# A helical minibinder against a mycobacterial sigma-70 region 4 protein

The starting design was a minibinder of 80 residues that lay against its target through helices 1 and 3. The target was an RNA polymerase sigma factor 70 region 4 type 2 domain-containing protein from Mycobacteriaceae, possibly represented by just one domain. All structures were generated by modelling, and all effects on binding were predicted from them rather than measured.

Starting design: SLRAELIELIKFAIRLRRAPEPVSEEDKEKVVRRHEELREMVEELEKELQGGSEEARRYIRHLKDLLYVAEVSVEEILNN

Target sequence: MTQDEDYEAALRRLPEAHSLAIRLHDAGVAEAVICEYLHIEPESLGTLLDVARRKLDSALHCQRR

The two are predicted to dock like this:
């Protein structure tokens, strides 16, 4: 119930590009479209998502307290 | 599907942002209207699926993520 609210709040605390990348990827948007949207090279997406996921996890741990 | 229509709106917004020409007022009105239409459809679907399965709730969450992305794109287009 409140987990969806916590998740959304954590996403909103992230840098915009990181939040957008996670949302697009989780929604199943093709990686080529994600890269066009974010104006990044395809080789950069994996690293961006990796960083974004780590920041999301950190934000979620802070909120769960 | 509603998911596909949201993705198409996002793709349209990408094309507008990348074009060298300024975005026409007609195109600005089109993206605003389409975004509002899709938002209402997601809200109606969320109501219909209220209390539904975890798969239904996950689907709604993904649609809301796509709406969020679309809103960011629309705001960028209107401010350019």
């Amino acid at each position: 119930m409140t987990q969806d609210e916590d998740y959304e709040a954590a996403l909103r605390r992230l840098p915009e590009a990181h939040s957008l990348a996670i949302r697009l990827h989780d929604a199943g948007v093709a990686e080529a479209v994600i890269c066009e949207y974010l104006h990044i090279e395809p080789e950069s997406l994996g690293t961006l998502l990796d960083v974004a996921r780590r920041k999301l996890d950190s934000a979620l741990h802070c909120q769960r307290r | 599907s509603l998911r596909a229509e949201l993705i198409e709106l996002i793709k349209f917004a990408i094309r507008l942002r990348r074009a060298p020409e300024p975005v026409s007022e007609e195109d600005k009105e089109k993206v605003v209207r389409r975004h509002e239409e899709l938002r209402e459809m997601v809200e109606e679907l969320e109501k219909e699926l209220q209390g539904g399965s975890e798969e239904a709730r996950r689907y709604i969450r993904h649609l809301k993520d796509l709406l969020y992305v679309a809103e960011v794109s629309v705001e960028e287009i209107l401010n350019n």

On binder helix 1, Ile7, Ile10, Lys11 and Ile14 covered the target's Val29, Val33, Glu36 and Tyr37, flanked by hydrogen bonds from Arg3 and Arg17 to the target backbone. Helix 3 placed Tyr68, Val69 and Val72 around the target's Leu20, and its Asp65 formed a salt bridge with target Arg23. Both helices met the target's Tyr37.

## The nonpolar surface from target Leu20 to Val29

The first trial made the substitution L66F in binder helix 3, where Leu66 rested on the target's Ala27. Computed binding went down sharply, and the variant could not be placed reliably on the target. A rigid aromatic ring was probably too bulky for a spot where the chains approached so closely.

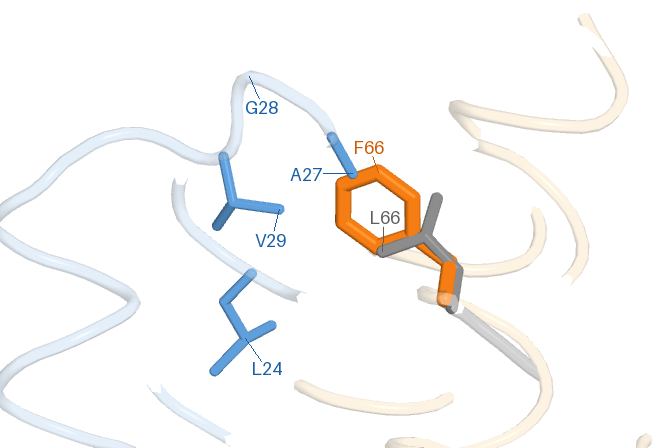
L66F overlaid on the earlier design's pose, with the old side chain in gray, the new one in orange and target Leu24, Ala27, Gly28 and Val29 in blue. Here and below, any dashes link polar atoms that lie close in one sampled model; the text counts only contacts that most of the models share.

In helix 1, I7V shortened the binder's Ile7, which lay against target Val29. Predicted binding was essentially unchanged, and isoleucine was retained. Valine only grazed Val29, suggesting that close packing here contributed little.

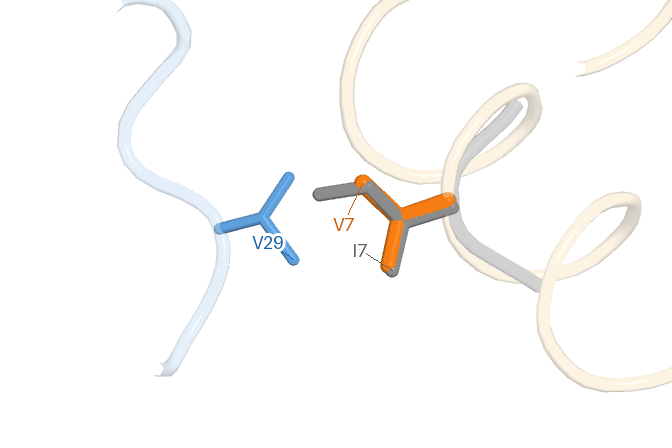
I7V beside the target's Val29.

The binder's Val69 sat among target Leu20, Arg23, Leu24 and Tyr37, with its backbone hydrogen-bonded to that tyrosine. V69I added one carbon, and the variant came out far behind in the prediction. Isoleucine kept only the packing with Leu24 and Tyr37. Elsewhere, binder Ile10 lost target Tyr37, and binder Tyr68 lost target Arg12 and Leu20. Even this small enlargement appeared to push neighboring side chains off the target.

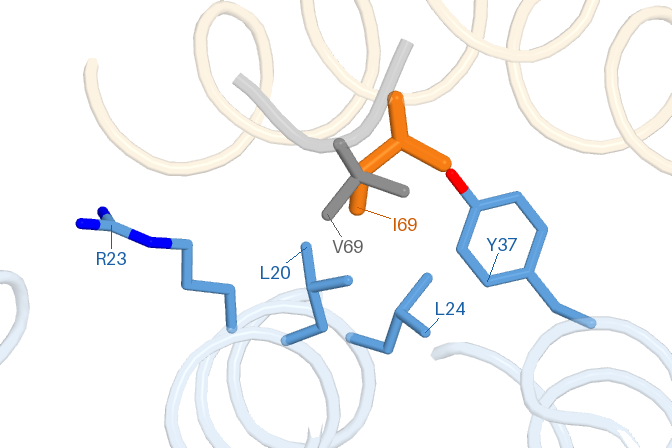
V69I among target Leu20, Arg23, Leu24 and Tyr37.

V69F replaced the same central valine with an aromatic residue. Predicted binding was greatly reduced, and no dependable bound arrangement emerged. Together with the isoleucine result, this pointed to a site with little room beyond that filled by valine.

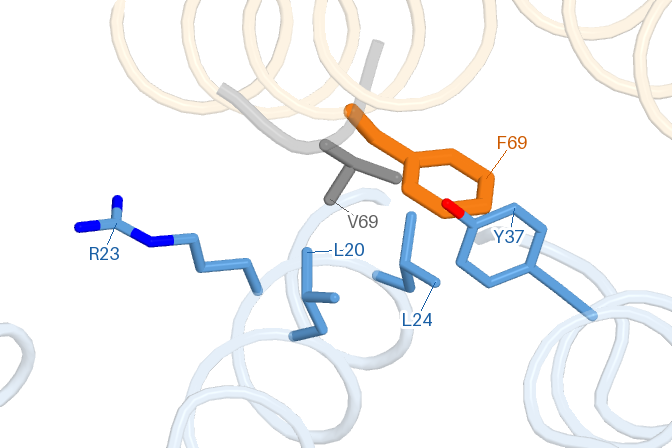
V69F with the target's Leu20, Arg23, Leu24 and Tyr37.

## The target's N-terminal helix and the surroundings of its Tyr37

R61F changed a binder arginine in helix 3 that only brushed target Asp4. Against the starting design, still the best design so far, computed binding went down steeply. Phenylalanine lay against target Asp4 and Tyr7, and binder Arg57 gained a salt bridge to Asp4, while binder His62 lost its hydrogen bond to the backbone of target Asp26. A positive side chain may have suited this acidic stretch better than a nonpolar ring.

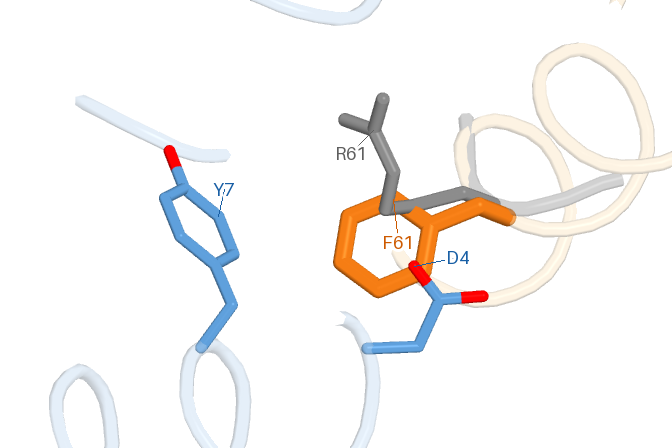
R61F next to target Asp4 and Tyr7.

The binder's Ser73 was hydrogen-bonded to target Tyr37, and S73V exchanged it for a branched, nonpolar residue. This variant fell far behind in the prediction. Valine touched Tyr37, but that tyrosine lost its packing with binder Ile10 and its bond to the backbone of binder Val69. New contacts from binder Arg17 and Arg18, to target Tyr37 and Glu36 respectively, did not compensate. The added bulk probably disturbed how the tyrosine sat between the helices.

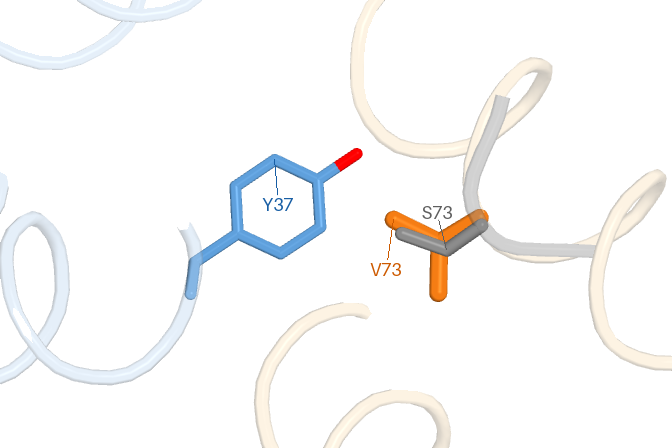
S73V beside target Tyr37.

S73N offered the target's Tyr37 a polar amide in place of the serine hydroxyl. Predicted binding was again much reduced, and the binder's placement became uncertain. Hydrogen-bonding ability alone seemed insufficient, which implied that the small size of serine mattered.

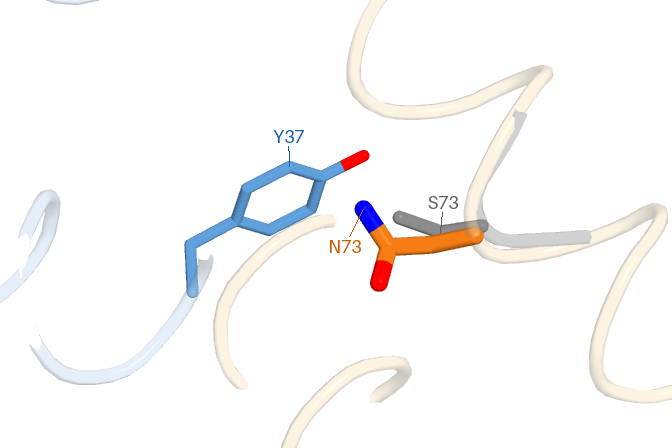
S73N superimposed on the earlier design's pose, near target Tyr37.

The next trial, I14W, enlarged a binder residue that contacted target Glu36 and Tyr37. Computed binding went down by a wide margin. Tryptophan preserved those contacts and also reached target His39, so the contacts did not explain the loss, although the large indole may have fitted awkwardly.

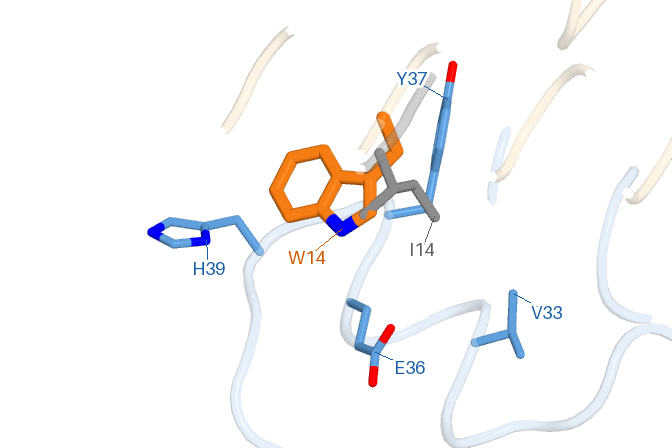
I14W with target Val33, Glu36, Tyr37 and His39.

R17H and L66Y were introduced together. Binder Arg17 had donated a hydrogen bond to the backbone of target Tyr37, and binder Leu66 had rested on target Ala27. The pair came out far behind in the prediction, without a trustworthy model of the complex. The earlier L66F result made the ring at position 66 a plausible cause, but the effects could not be separated.

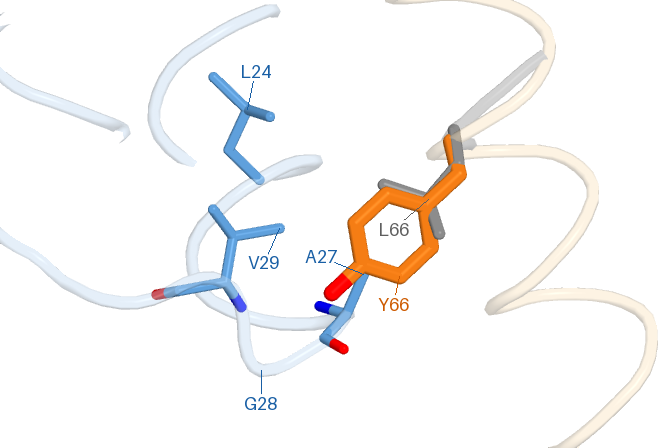
L66Y laid onto the earlier design's pose, with target Leu24, Ala27, Gly28 and Val29.

## The C-terminal parts of binder helices 1 and 3

E76I replaced a glutamate in binder helix 3 that had no persistent contact with the target. Predicted binding was improved, and this variant became the best design so far. Isoleucine made no lasting contact either. Binder Arg61 gained packing with target Tyr7, whereas binder Val69 lost target Leu20 and binder Ser73 lost its hydrogen bond to target Tyr37. These shifts did not account for the gain; removing a negative charge from the binder may have helped indirectly.

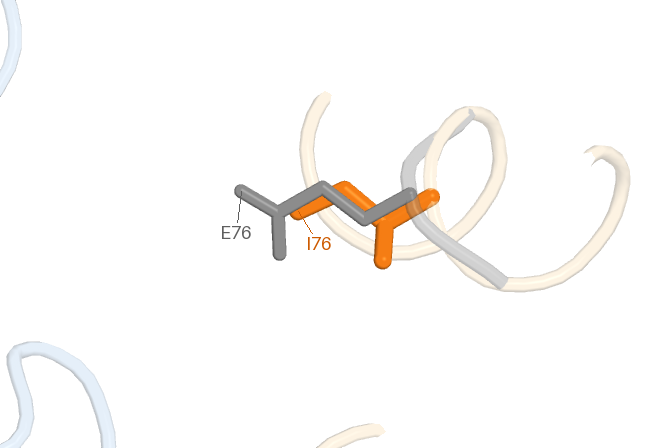
E76I, with no target residue near enough to be drawn.

With Ile76 carried forward, R18K altered a binder arginine that lightly touched target Glu36. Computed binding stayed about level, and the substitution was not adopted. Lysine made the same glancing contact, as might be expected when charge was conserved at the rim of an interface.

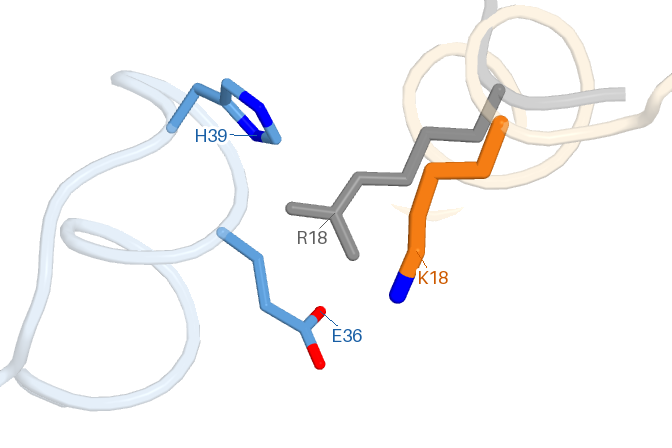
R18K near target Glu36 and His39.

V72H put an imidazole in place of the binder's Val72, which leaned on target Leu20. Computed binding went up, and His72 joined Ile76 in the best design so far. Histidine kept the Leu20 contact, extended to target Glu16 and Tyr37, and hydrogen-bonded to the latter. Binder Tyr68 gained a hydrogen bond to Glu16, binder Val69 recovered Leu20, and binder Arg17 regained its bond to the Tyr37 backbone. A ring able both to pack and to hydrogen-bond probably suited this partly polar patch.

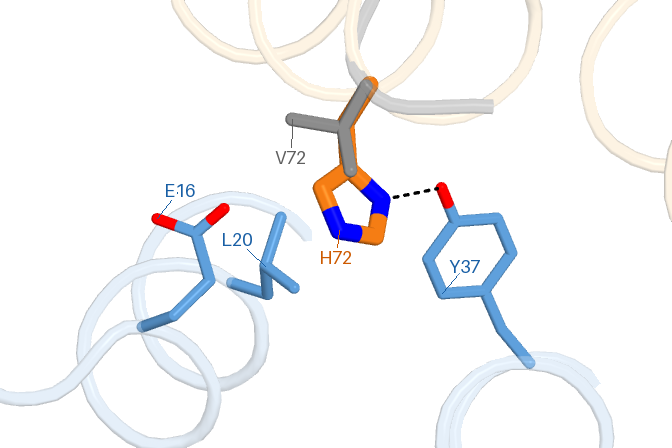
V72H among target Glu16, Leu20 and Tyr37.

## Binder helix 1 and the contacts at target Ala27

R3V and R17T removed arginines at opposite ends of binder helix 1. In the best design so far, Arg3 only skimmed target Ala27, while Arg17 bonded to the backbone of target Tyr37. Predicted binding was severely reduced, and the modelling found no convincing position for the binder. The lost hydrogen-bond donor or the weaker helix preference of β-branched residues could have contributed, though neither substitution was tested alone.

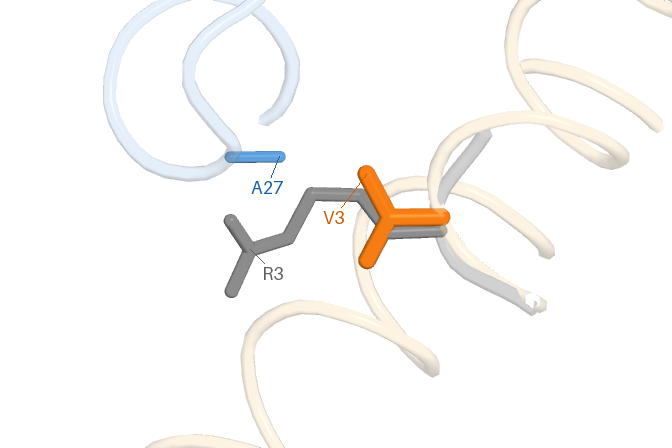
R3V overlaid on the earlier design's pose, beside target Ala27.

Another trial combined I14F and L66M, at binder residues that touched target Glu36 and Tyr37 and target Ala27, respectively. It came out far behind in the prediction. Both new side chains kept those partners, phenylalanine added target His39, and the hydrogen bond to target Glu16 passed from binder Tyr68 to His72. However, binder Ile7 left target Val29, and binder Arg17 lost its bond to the target backbone. A poorly accommodated ring at position 14 would agree with I14W, but methionine may have shared responsibility.

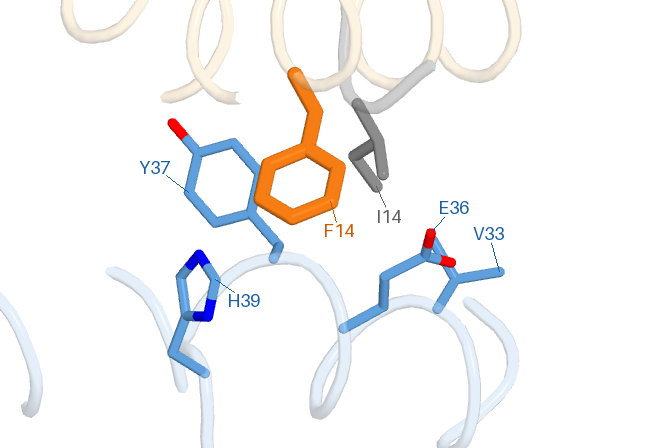
I14F with target Val33, Glu36, Tyr37 and His39.

## Around binder Tyr68 and target Tyr37

The binder's Tyr68 spanned target Arg12, Leu20 and Arg23 and hydrogen-bonded to target Glu16. With Y68E, computed binding went down. Glutamate formed a salt bridge with Arg12 and still touched Arg23, but gave up Leu20 and Glu16. Binder His72 took over the Glu16 bond, and binder Asp65 came close to the similarly charged target Asp26. The new ion pair apparently could not replace the ring's broad packing.

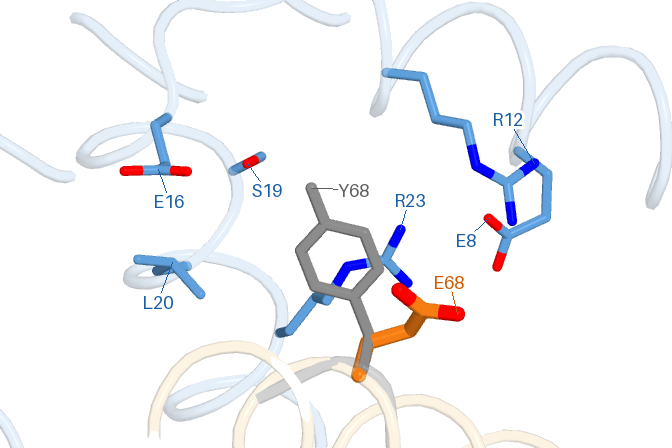
Y68E facing target Arg12, Glu16, Leu20 and Arg23.

Y68S kept a hydroxyl at the same position but removed the ring that lay across the target's arginines and Leu20. Predicted binding was reduced here too. Serine reached only target Arg23, the changes at binder His72 and Asp65 recurred, and binder Arg61 lost target Tyr7. Both trials suggested that the position needed the reach and surface of tyrosine.

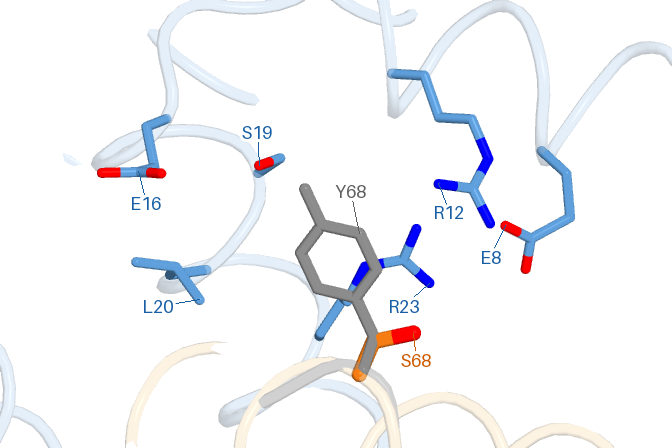
S68, introduced by Y68S, with target Arg12, Glu16, Leu20 and Arg23.

S73M lengthened the binder's Ser73, which by then nestled against target Tyr37 and hydrogen-bonded to it through both side chain and backbone. Computed binding went down markedly. Methionine retained only the packing. Binder Ile10 lost Tyr37, as it had with S73V, and binder Val69 lost target Leu20. The bond to target Glu16 again moved to binder His72, while binder Arg17 gained contacts with target His39 and the Glu36 backbone. Every replacement tried for this serine was larger, making crowding around Tyr37 the likeliest shared explanation.

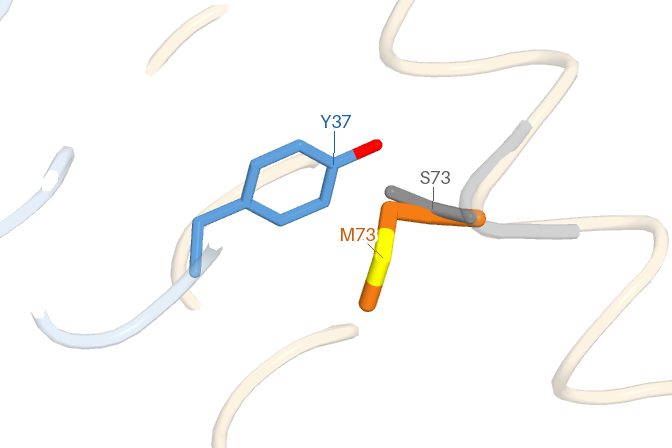
S73M beside the target's Tyr37.

## The rims near target Asp26 and His39

R17M and H62A were made in one trial. Binder Arg17 had bonded to the backbone of target Tyr37, while binder His62 had contacted target Asp26 and Ala27 and bonded to the Asp26 backbone. The variant came out ahead in the prediction, and both substitutions were carried forward. Methionine lay against Tyr37, and alanine kept the Ala27 contact. Binder Arg18 gained packing with target His39 and a bond to the backbone of target Glu36, and binder Arg61 formed a salt bridge with target Glu8, although binder Ser73 lost its side-chain bond to Tyr37. Nonpolar packing and better-placed neighboring arginines may have outweighed the lost hydrogen bonds, but neither substitution could be credited separately.

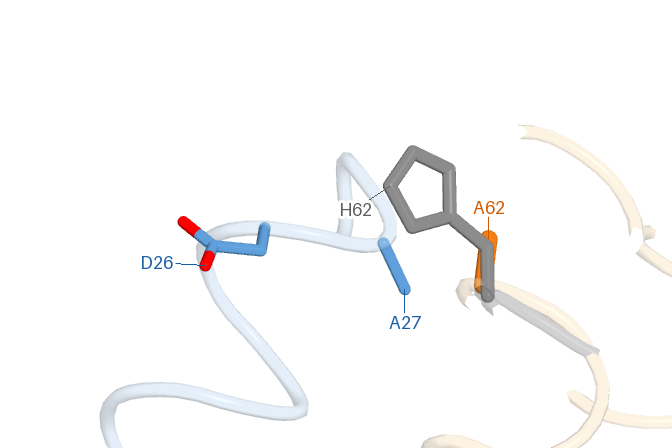
H62A next to target Asp26 and Ala27.

R18K was then tried in this new setting, where binder Arg18 hydrogen-bonded to the backbone of target Glu36 and Tyr37 and both touched and bonded to target His39. Predicted binding was about unchanged, and arginine stayed. Lysine merely brushed Glu36, so the arginine's bonds probably added little, perhaps because water could replace them at the rim.

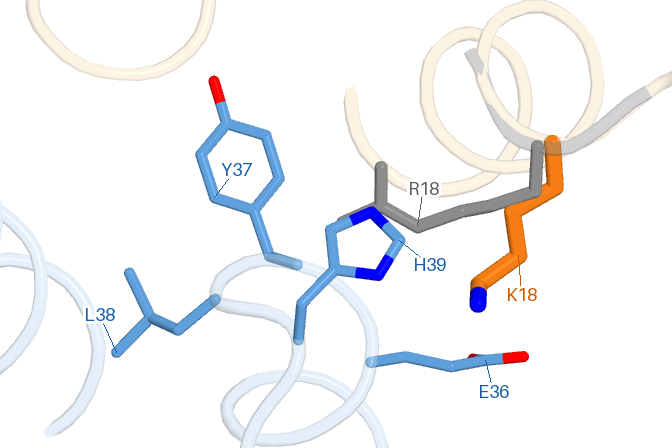
R18K with target Glu36, Tyr37, Leu38 and His39.

## The interface as a whole

The best design overall carried R17M, H62A, V72H and E76I. It came out far ahead of the starting design in the prediction, and its interface was modelled with confidence.

Final design: SLRAELIELIKFAIRLMRAPEPVSEEDKEKVVRRHEELREMVEELEKELQGGSEEARRYIRALKDLLYVAEHSVEIILNN

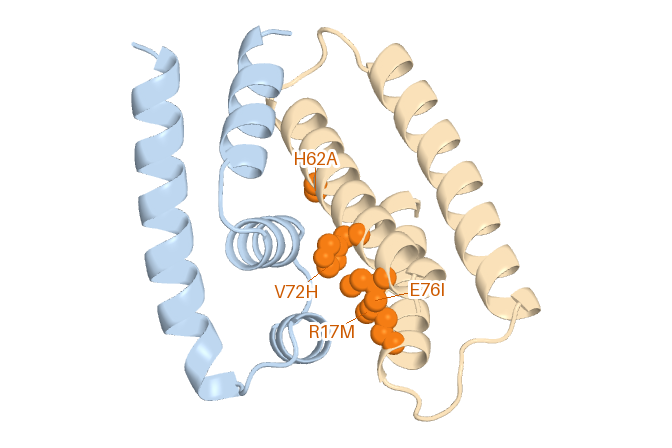
The whole final complex, with the target in pale blue, the binder in pale orange and side chains that differ from the start as orange spheres.

The predictions favored a binder that fitted closely over the target's Leu20, Arg23, Leu24 and Ala27 and held target Tyr37 between its helices. On the binder, this meant compact Val69 and Ser73, aliphatic Ile14 and Leu66, a broad aromatic side chain at Tyr68 and a polar ring at His72. They also favored positively charged Arg61 near the target's acidic N-terminal helix, isoleucine over glutamate at binder position 76, and Met17 and Ala62 as a pair. Conservative changes at binder positions 7 and 18 made little computed difference.

The changes to avoid, according to the predictions, were enlarging binder position 69 or 73, placing aromatic rings at 14, 61 or 66, and removing the ring at 68. An added contact or salt bridge was not enough to raise predicted binding when it came at the expense of this close central fit.